# Side-chain replacements in a nanobody against 8-oxo-dGTP diphosphatase

Target, 8-oxo-dGTP diphosphatase: MTGTPVRAAGCVLWRRSPTGAVELALVYRPKWSDWSWPKGKLKRGESAEAAALREVEEETGHTCRLGTGLPTARYLDHAGRPKEVTYWAAESTGGSFTPNAEVTTLLWLPPAEARDRLTYPHDRDLIPPALAAIARVSR

Starting nanobody, numbered sequentially rather than by an antibody scheme: QLQLVESGGGLVQAGGSLRLSCTASGSAYSMGWFRQGPGKEREFVAVIPVSTGSTYYVDSVKGRFTISRDNAKNTLYLQMNSLKSEDTAVYYCAALEITGSGSSRYWGKGTRVTVSS

Predicted starting complex, target first:
């Protein structure tokens, strides 16, 4: 196997609406015309946990608390390079979104609407384990 | 709790320059500047990571503003050149702290910049 995979980290970032319903954060990237979870490449010497926390803040403006780790996503990126993304379910601890060059829109959606809006099957596949993780926090 | 203290704001003529400073009570994972103009929402200006990485600027200040950091002094700077009236705002220092599995953002109280023609 040639080529080490591009390492990235991110979160299924969640919050409760005022009525108690779970909402999930999706980001829109105009360069790729896609909706996905907040994520980004690890920096040299950076742990996956730190990268996930940093990328959530950079892309959504939110701070958060990492919960349960989710299945690692493995796929080819838009340049055809192998990519490995470590994900957590993460509870937002507050913040506000400001559009930036890479992400222009943040949406908070109920899980069913999030599934329909997400562009890629590998992102949709994270919703069931994320909901399980969120349910454990409520206990 | 991380404390952030901004300084360097003031009144300046259009086309002029100011340098803002922000001293933090401890180290942060990243630091940046936001601003809030009269009657507007707070908006992002610039960010610099602690580790290696690219600085980033909002388009309206690119080429005119330079963010920098002195890690030994826990001090963040914003050099603002070629100032315009639209740059008039309260400028806020912001810091991201990462501890274990959580993150927190801290804000300074702000420093006022007024650009007159």
């Amino acid at each position: 196997m040639t080529g080490t995979p591009v390492r990235a980290a991110g979160c299924v970032l969640w919050r409760r609406s005022p009525t108690g319903a779970v909402e999930l954060a999706l980001v829109y990237r105009p360069k790729w015309s896609d909706w996905s979870w907040p994520k980004g490449k690890l920096k040299r010497g950076e742990s996956a946990e730190a990268a996930a926390l940093r990328e959530v803040e950079e892309e959504t403006g939110h701070t958060c608390r990492l919960g349960t780790g989710l299945p690692t996503a493995r796929y080819l990126d838009h340049a055809g390079r192998p990519k490995e993304v470590t994900y957590w379910a993460a509870e937002s601890t507050g913040g506000s979104f400001t559009p930036n060059a890479e992400v222009t829109t943040l949406l908070w959606l109920p899980p069913a609407e999030a599934r329909d809006r997400l562009t890629y099957p590998h992102d949709r596949d994270l919703i069931p384990p994320a909901l399980a993780a969120i349910a454990r926090v409520s206990r | 709790q991380l404390q952030l203290v901004e300084s360097g704001g003031g009144l300046v003529q259009a086309g002029g320059s100011l340098r803002l400073s922000c001293t933090a009570s401890g180290s942060a994972y990243s630091m940046g500047w936001f601003r809030q103009g009269p009657g507007k929402e707070r908006e992002f200006v610039a960010v610099i990571p602690v580790s290696t990485g690219s600085t980033y600027y909002v388009d309206s200040v690119k080429g005119r503003f330079t963010i920098s950091r002195d890690n030994a002094k826990n001090t963040l700077y914003l050099q603002m050149n070629s100032l315009k009236s639209e740059d008039t705002a309260v400028y806020y220092c912001a810091a991201l702290e990462i501890t274990g599995s959580g993150s927190s953002r801290y804000w300074g109280k702000g420093t006022r910049v007024t650009v007159s023609s």

All structures and binding outcomes here were predicted by computation, and none was measured in an assay.

## 1. S to M at position 103

Our calculations indicated that S to M at position 103 strongly disfavored complex formation. In the parent, S103 lay against target L53 and T63, paired backbones with target C64, and also hydrogen-bonded to that backbone through its side chain. The variant could not be placed reliably. Methionine is longer and lacks the hydroxyl, so I suspect it could not sit so close to the target strand.

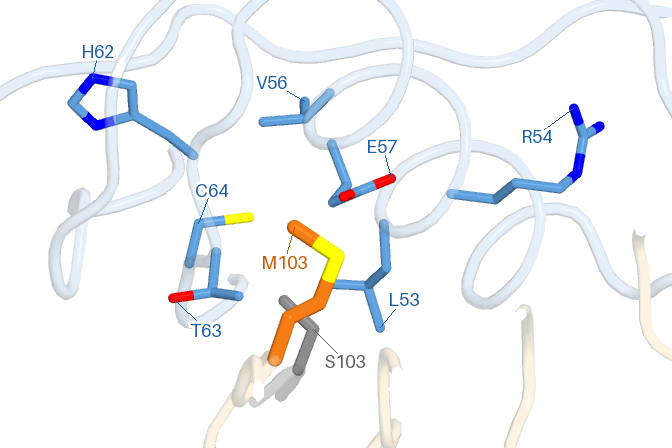
S to M at position 103, overlaid on the parent's pose, with the old side chain gray, the new one orange and target residues, including L53, T63 and C64, blue. The close-ups each come from a single predicted structure, whose polar contacts are dashed; the description keeps to bonds found in a majority of the models.

## 2. S to Y at position 103

As I read the prediction, S to Y at position 103 was a large loss for binding. No dependable arrangement replaced the serine's contacts with target L53, T63 and C64. Tyrosine has a hydroxyl too, but at the far end of a bulky ring, so this site probably needed a small residue.

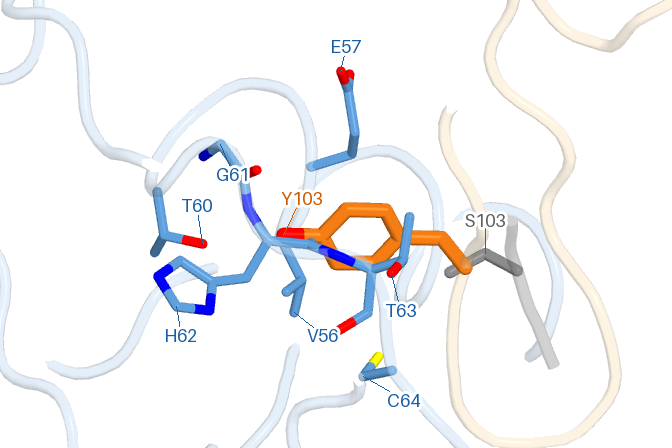
S to Y at position 103, overlaid on the parent's pose, with target E57, T63 and C64.

## 3. L to R at position 96

With L to R at position 96, predicted binding deteriorated sharply versus the parent. Binder L96 had rested against target E57, and although arginine might seem a natural partner for glutamate, the modelled complex became uncertain. Binder R105 already paired with that glutamate, so another long, positive side chain may have crowded the site.

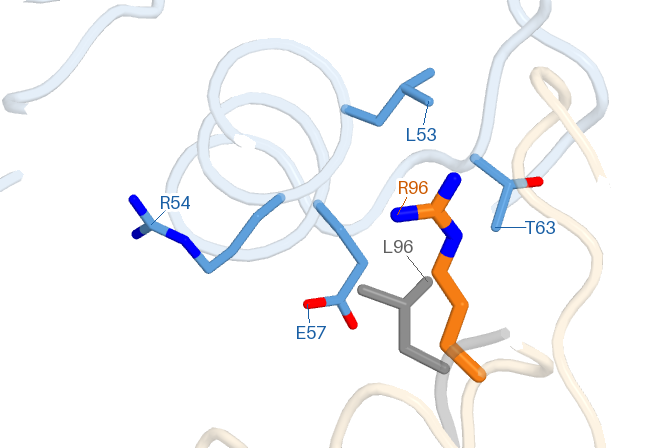
L to R at position 96, overlaid on the parent's pose, with target L53, R54 and E57.

## 4. S to Y at position 101

Computed binding for S to Y at position 101 was essentially unaltered. Tyrosine kept the serine's backbone hydrogen bond and packing with target L66, and added packing and a hydrogen bond to target E49. The additions brought no evident benefit, suggesting that the backbone mattered most here. The replacement was not kept.

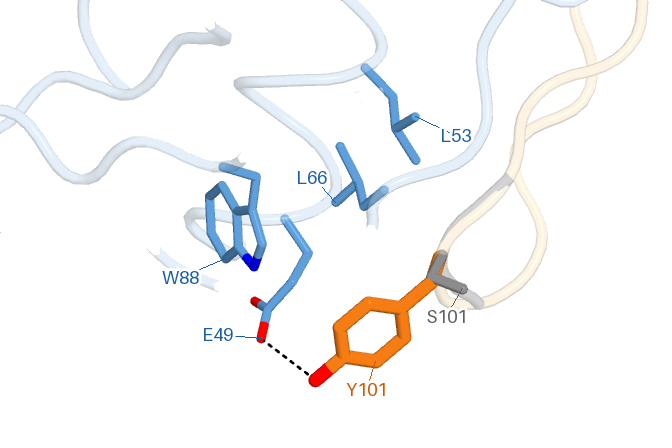
S to Y at position 101, with target E49, L53, L66 and W88.

## 5. P to Y at position 49

Carrying P to Y at position 49, the nanobody was predicted to be a far weaker binder than the parent. Proline had only grazed target K43, and the variant gave no trustworthy complex to inspect. So light a contact did not explain the size of the loss.

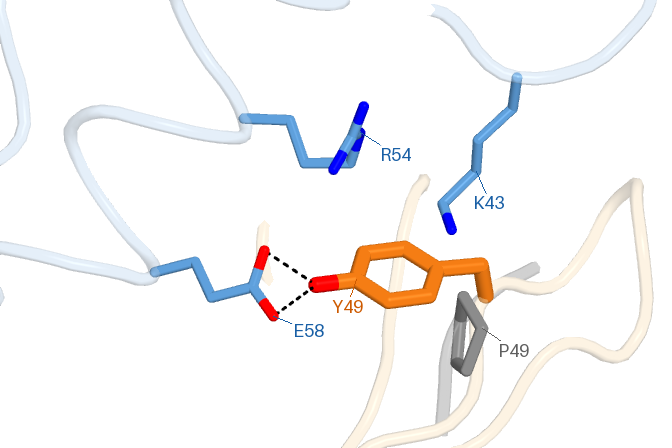
P to Y at position 49, with target K43, R54 and E58.

## 6. S to G at position 104

The calculations showed S to G at position 104 heavily disfavoring complex formation. Serine had merely brushed target T63, yet the glycine design had no well-defined position on the target. The contacts offered little explanation, though glycine may have loosened the backbone beside binder S103.

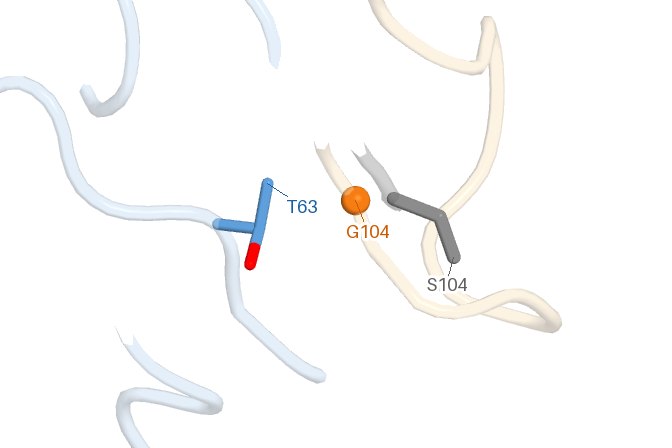
S to G at position 104, overlaid on the parent's pose, with target T63.

## 7. Y to L at position 56

To my eye, Y to L at position 56 was a non-event for predicted binding. Tyrosine had leaned on target A101, whereas leucine just reached target E58. Elsewhere, binder F34 gained packing against target T98, and binder R105 against target G61, perhaps compensating. The parent stayed unchanged.

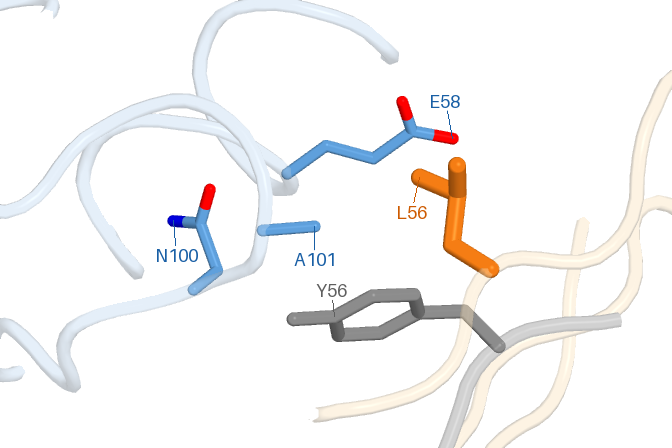
Y to L at position 56, with target E58, N100 and A101.

## 8. S to D at position 101

After S to D at position 101, modelled binding held about steady. Aspartate preserved the backbone hydrogen bond and packing with target L66 and added a salt bridge to target R65. Surface salt bridges often do little more than repay the cost of shedding water, which may have applied here. Serine was retained.

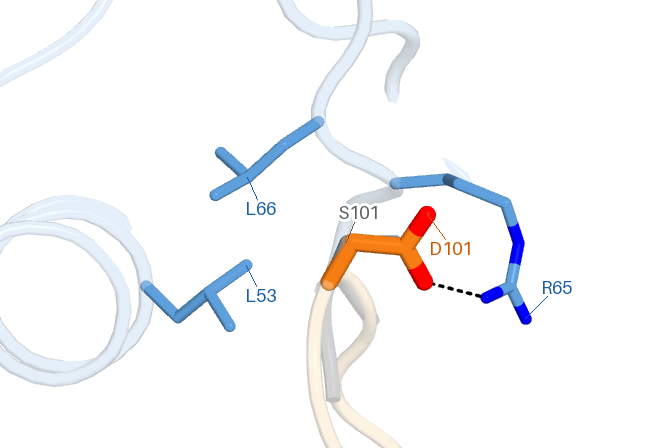
S to D at position 101, with target L53, R65 and L66.

## 9. R to S at position 105

The computation for R to S at position 105 gave much weaker binding. Arginine had lain along target E57 and formed a salt bridge with it, and without it no convincing complex emerged. Serine has neither the reach nor the charge, so I inferred that this pairing helped anchor the binder.

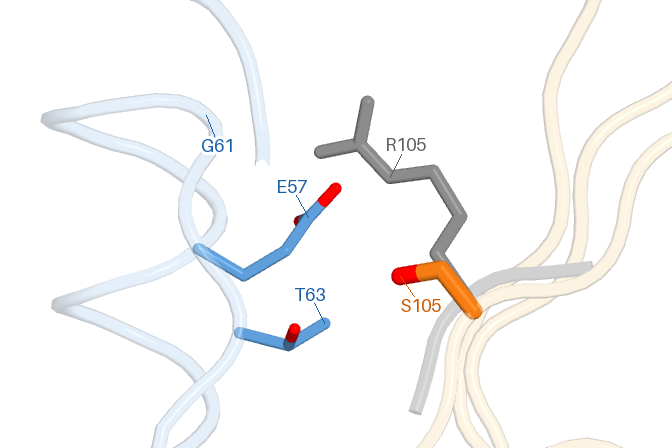
R to S at position 105, overlaid on the parent's pose, with target E57, G61 and T63.

## 10. L to I at position 96

With L to I at position 96, the design was expected to bind far more weakly than the parent. Leucine's packing against target E57 gave way to an unreliable placement of the whole binder. Isoleucine is similarly hydrophobic but branches nearer the backbone. Together with the arginine result, this suggested a need for leucine's particular shape.

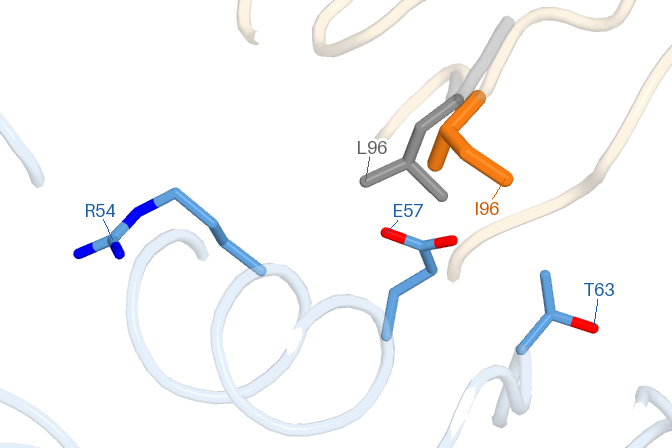
L to I at position 96, with target R54, E57 and T63.

## 11. I to V at position 98

Our calculations indicated that I to V at position 98 disfavored complex formation. Isoleucine had sat against L53 and R54 on the target helix, while valine contacted target A50 and L53. Being a carbon shorter, valine probably covered this surface less fully.

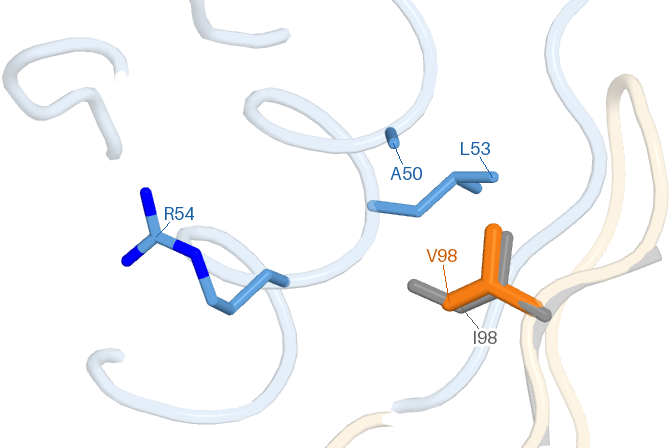
I to V at position 98, with target A50, L53 and R54.

## 12. Y to R at position 29

I read Y to R at position 29 as a loss for predicted binding. Tyrosine had hydrogen-bonded to target E46 and rested on target A50 and R54. Arginine only skimmed that alanine, and a new hydrogen bond from binder S30 to target E57 apparently did not compensate. A positive charge near target R54 may have added to the cost.

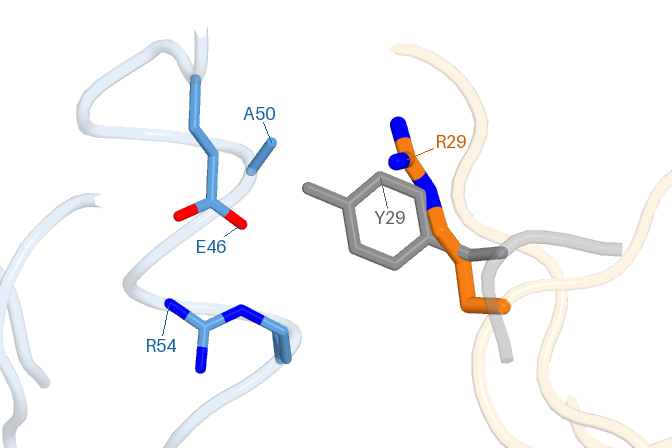
Y to R at position 29, with target E46, A50 and R54.

## 13. I to Y at position 98

With I to Y at position 98, computed binding fell far below the parent's. The packing against target L53 and R54 was not replaced by any credible arrangement. If valine was a little small for this spot on the helix, tyrosine was probably much too large.

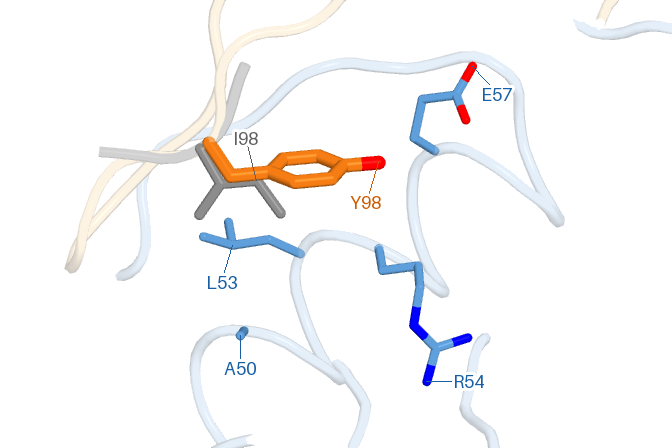
I to Y at position 98, with target A50, L53, R54 and E57.

## 14. G to I at position 102

For G to I at position 102, the computed result was tighter binding. Glycine had made only glancing contact with target L53, C64 and R65, whereas isoleucine settled against R65. It may have covered the nonpolar stem of that arginine, and its branching may have favored an extended backbone alongside the target strand. This design became the parent.

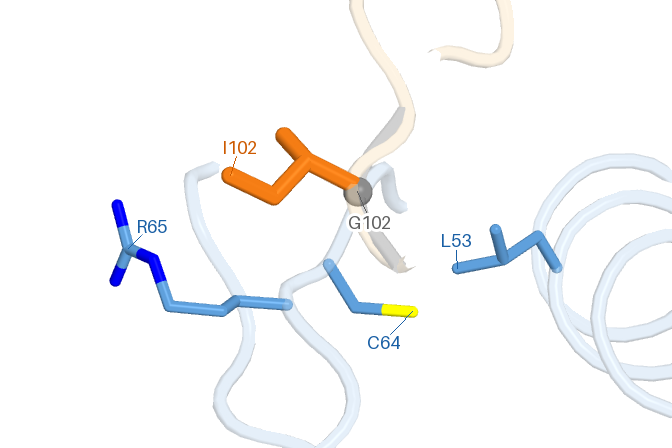
G to I at position 102, with target L53, C64 and R65.

## 15. S to D at position 54

Carrying S to D at position 54, the nanobody was predicted to bind much like its new parent. Serine had no persistent contact with the target, and aspartate only approached target K43. The opposite charges presumably met too loosely to matter, and the replacement was not carried forward.

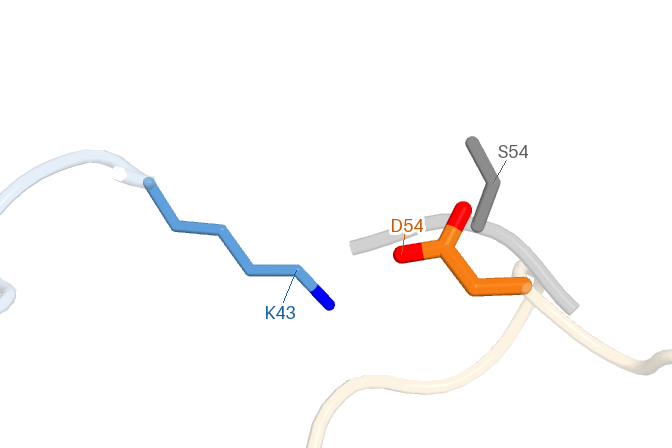
S to D at position 54, with target K43.

## 16. P to Y at position 49

Our calculations indicated that P to Y at position 49, now on the parent containing I102, strongly favored complex formation. Proline had made no lasting contact in this parent. Tyrosine lay against target K43 and R54 and hydrogen-bonded to target E58, a good match for a ring with a polar tip. Binder Y56 gained a hydrogen bond to target K43 and lost its packing against target N100, while binder F44 came away from target T98.

The same replacement had fared very badly in design 5, and the two sequences differed only at position 102. My inference was that I102 steadied the binder enough for tyrosine to use this site, although the contacts did not establish that. This design became the parent.

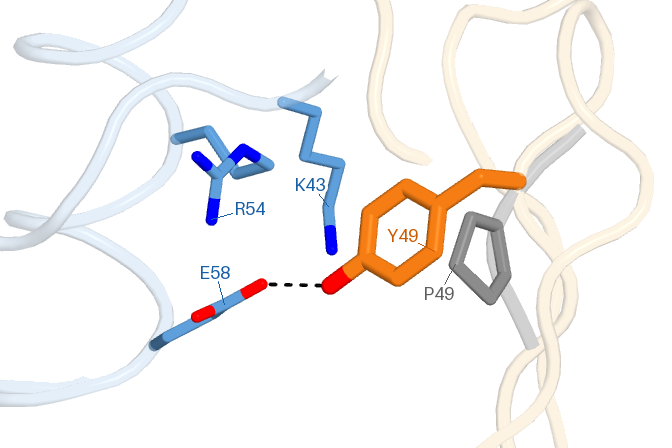
P to Y at position 49, with target K43, R54 and E58.

## 17. Y to L at position 49

As I saw it, Y to L at position 49 was a large loss for predicted binding. Leucine still lay against target K43 and R54 but could not hydrogen-bond to target E58. That pointed to the hydroxyl, though the flat ring was removed with it and may also have mattered. Tyrosine stayed.

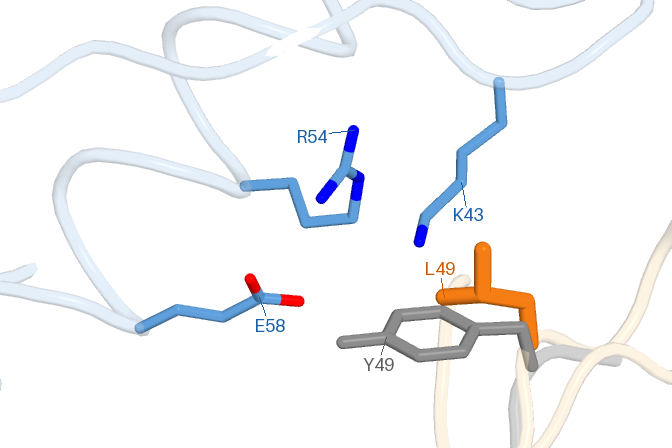
Y to L at position 49, with target K43, R54 and E58.

## The final design and the target's preferences

Design 16 ranked best overall, combining G to I at position 102 with P to Y at position 49. It was predicted to bind far better than the start, and its interface was modelled with confidence.

Final sequence: QLQLVESGGGLVQAGGSLRLSCTASGSAYSMGWFRQGPGKEREFVAVIYVSTGSTYYVDSVKGRFTISRDNAKNTLYLQMNSLKSEDTAVYYCAALEITGSISSRYWGKGTRVTVSS

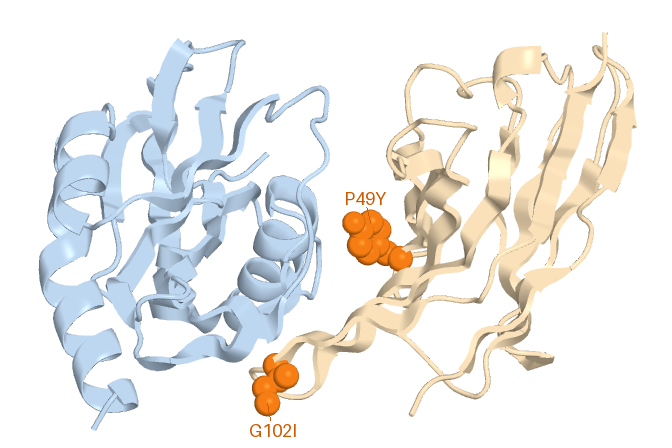
The whole final complex, with the target pale blue, the binder pale orange and the replaced side chains, Y49 and I102, as orange spheres.

Along the target strand, the predictions favored backbone pairing from binder positions 101 and 103 to target L66 and C64. Position 103 preferred small, hydrogen-bonding serine, whereas position 101 accepted serine, tyrosine or aspartate about equally. Between them, isoleucine at 102 supplied packing against target R65.

On the target helix, they favored closely fitted aliphatic side chains, with binder L96 against target E57 and binder I98 against target A50 and L53, plus a salt bridge from binder R105 to target E57. Tyrosines at binder positions 29 and 49 combined packing with hydrogen bonds to target E46 and E58, respectively, although Y49 helped only with I102 present.

The replacements to avoid, by these predictions, were bulky residues at 103, glycine at 104, a change of size or shape at 96 or 98, and removal of the arginine at 105 or of the tyrosines at 29 and 49 once they were engaged.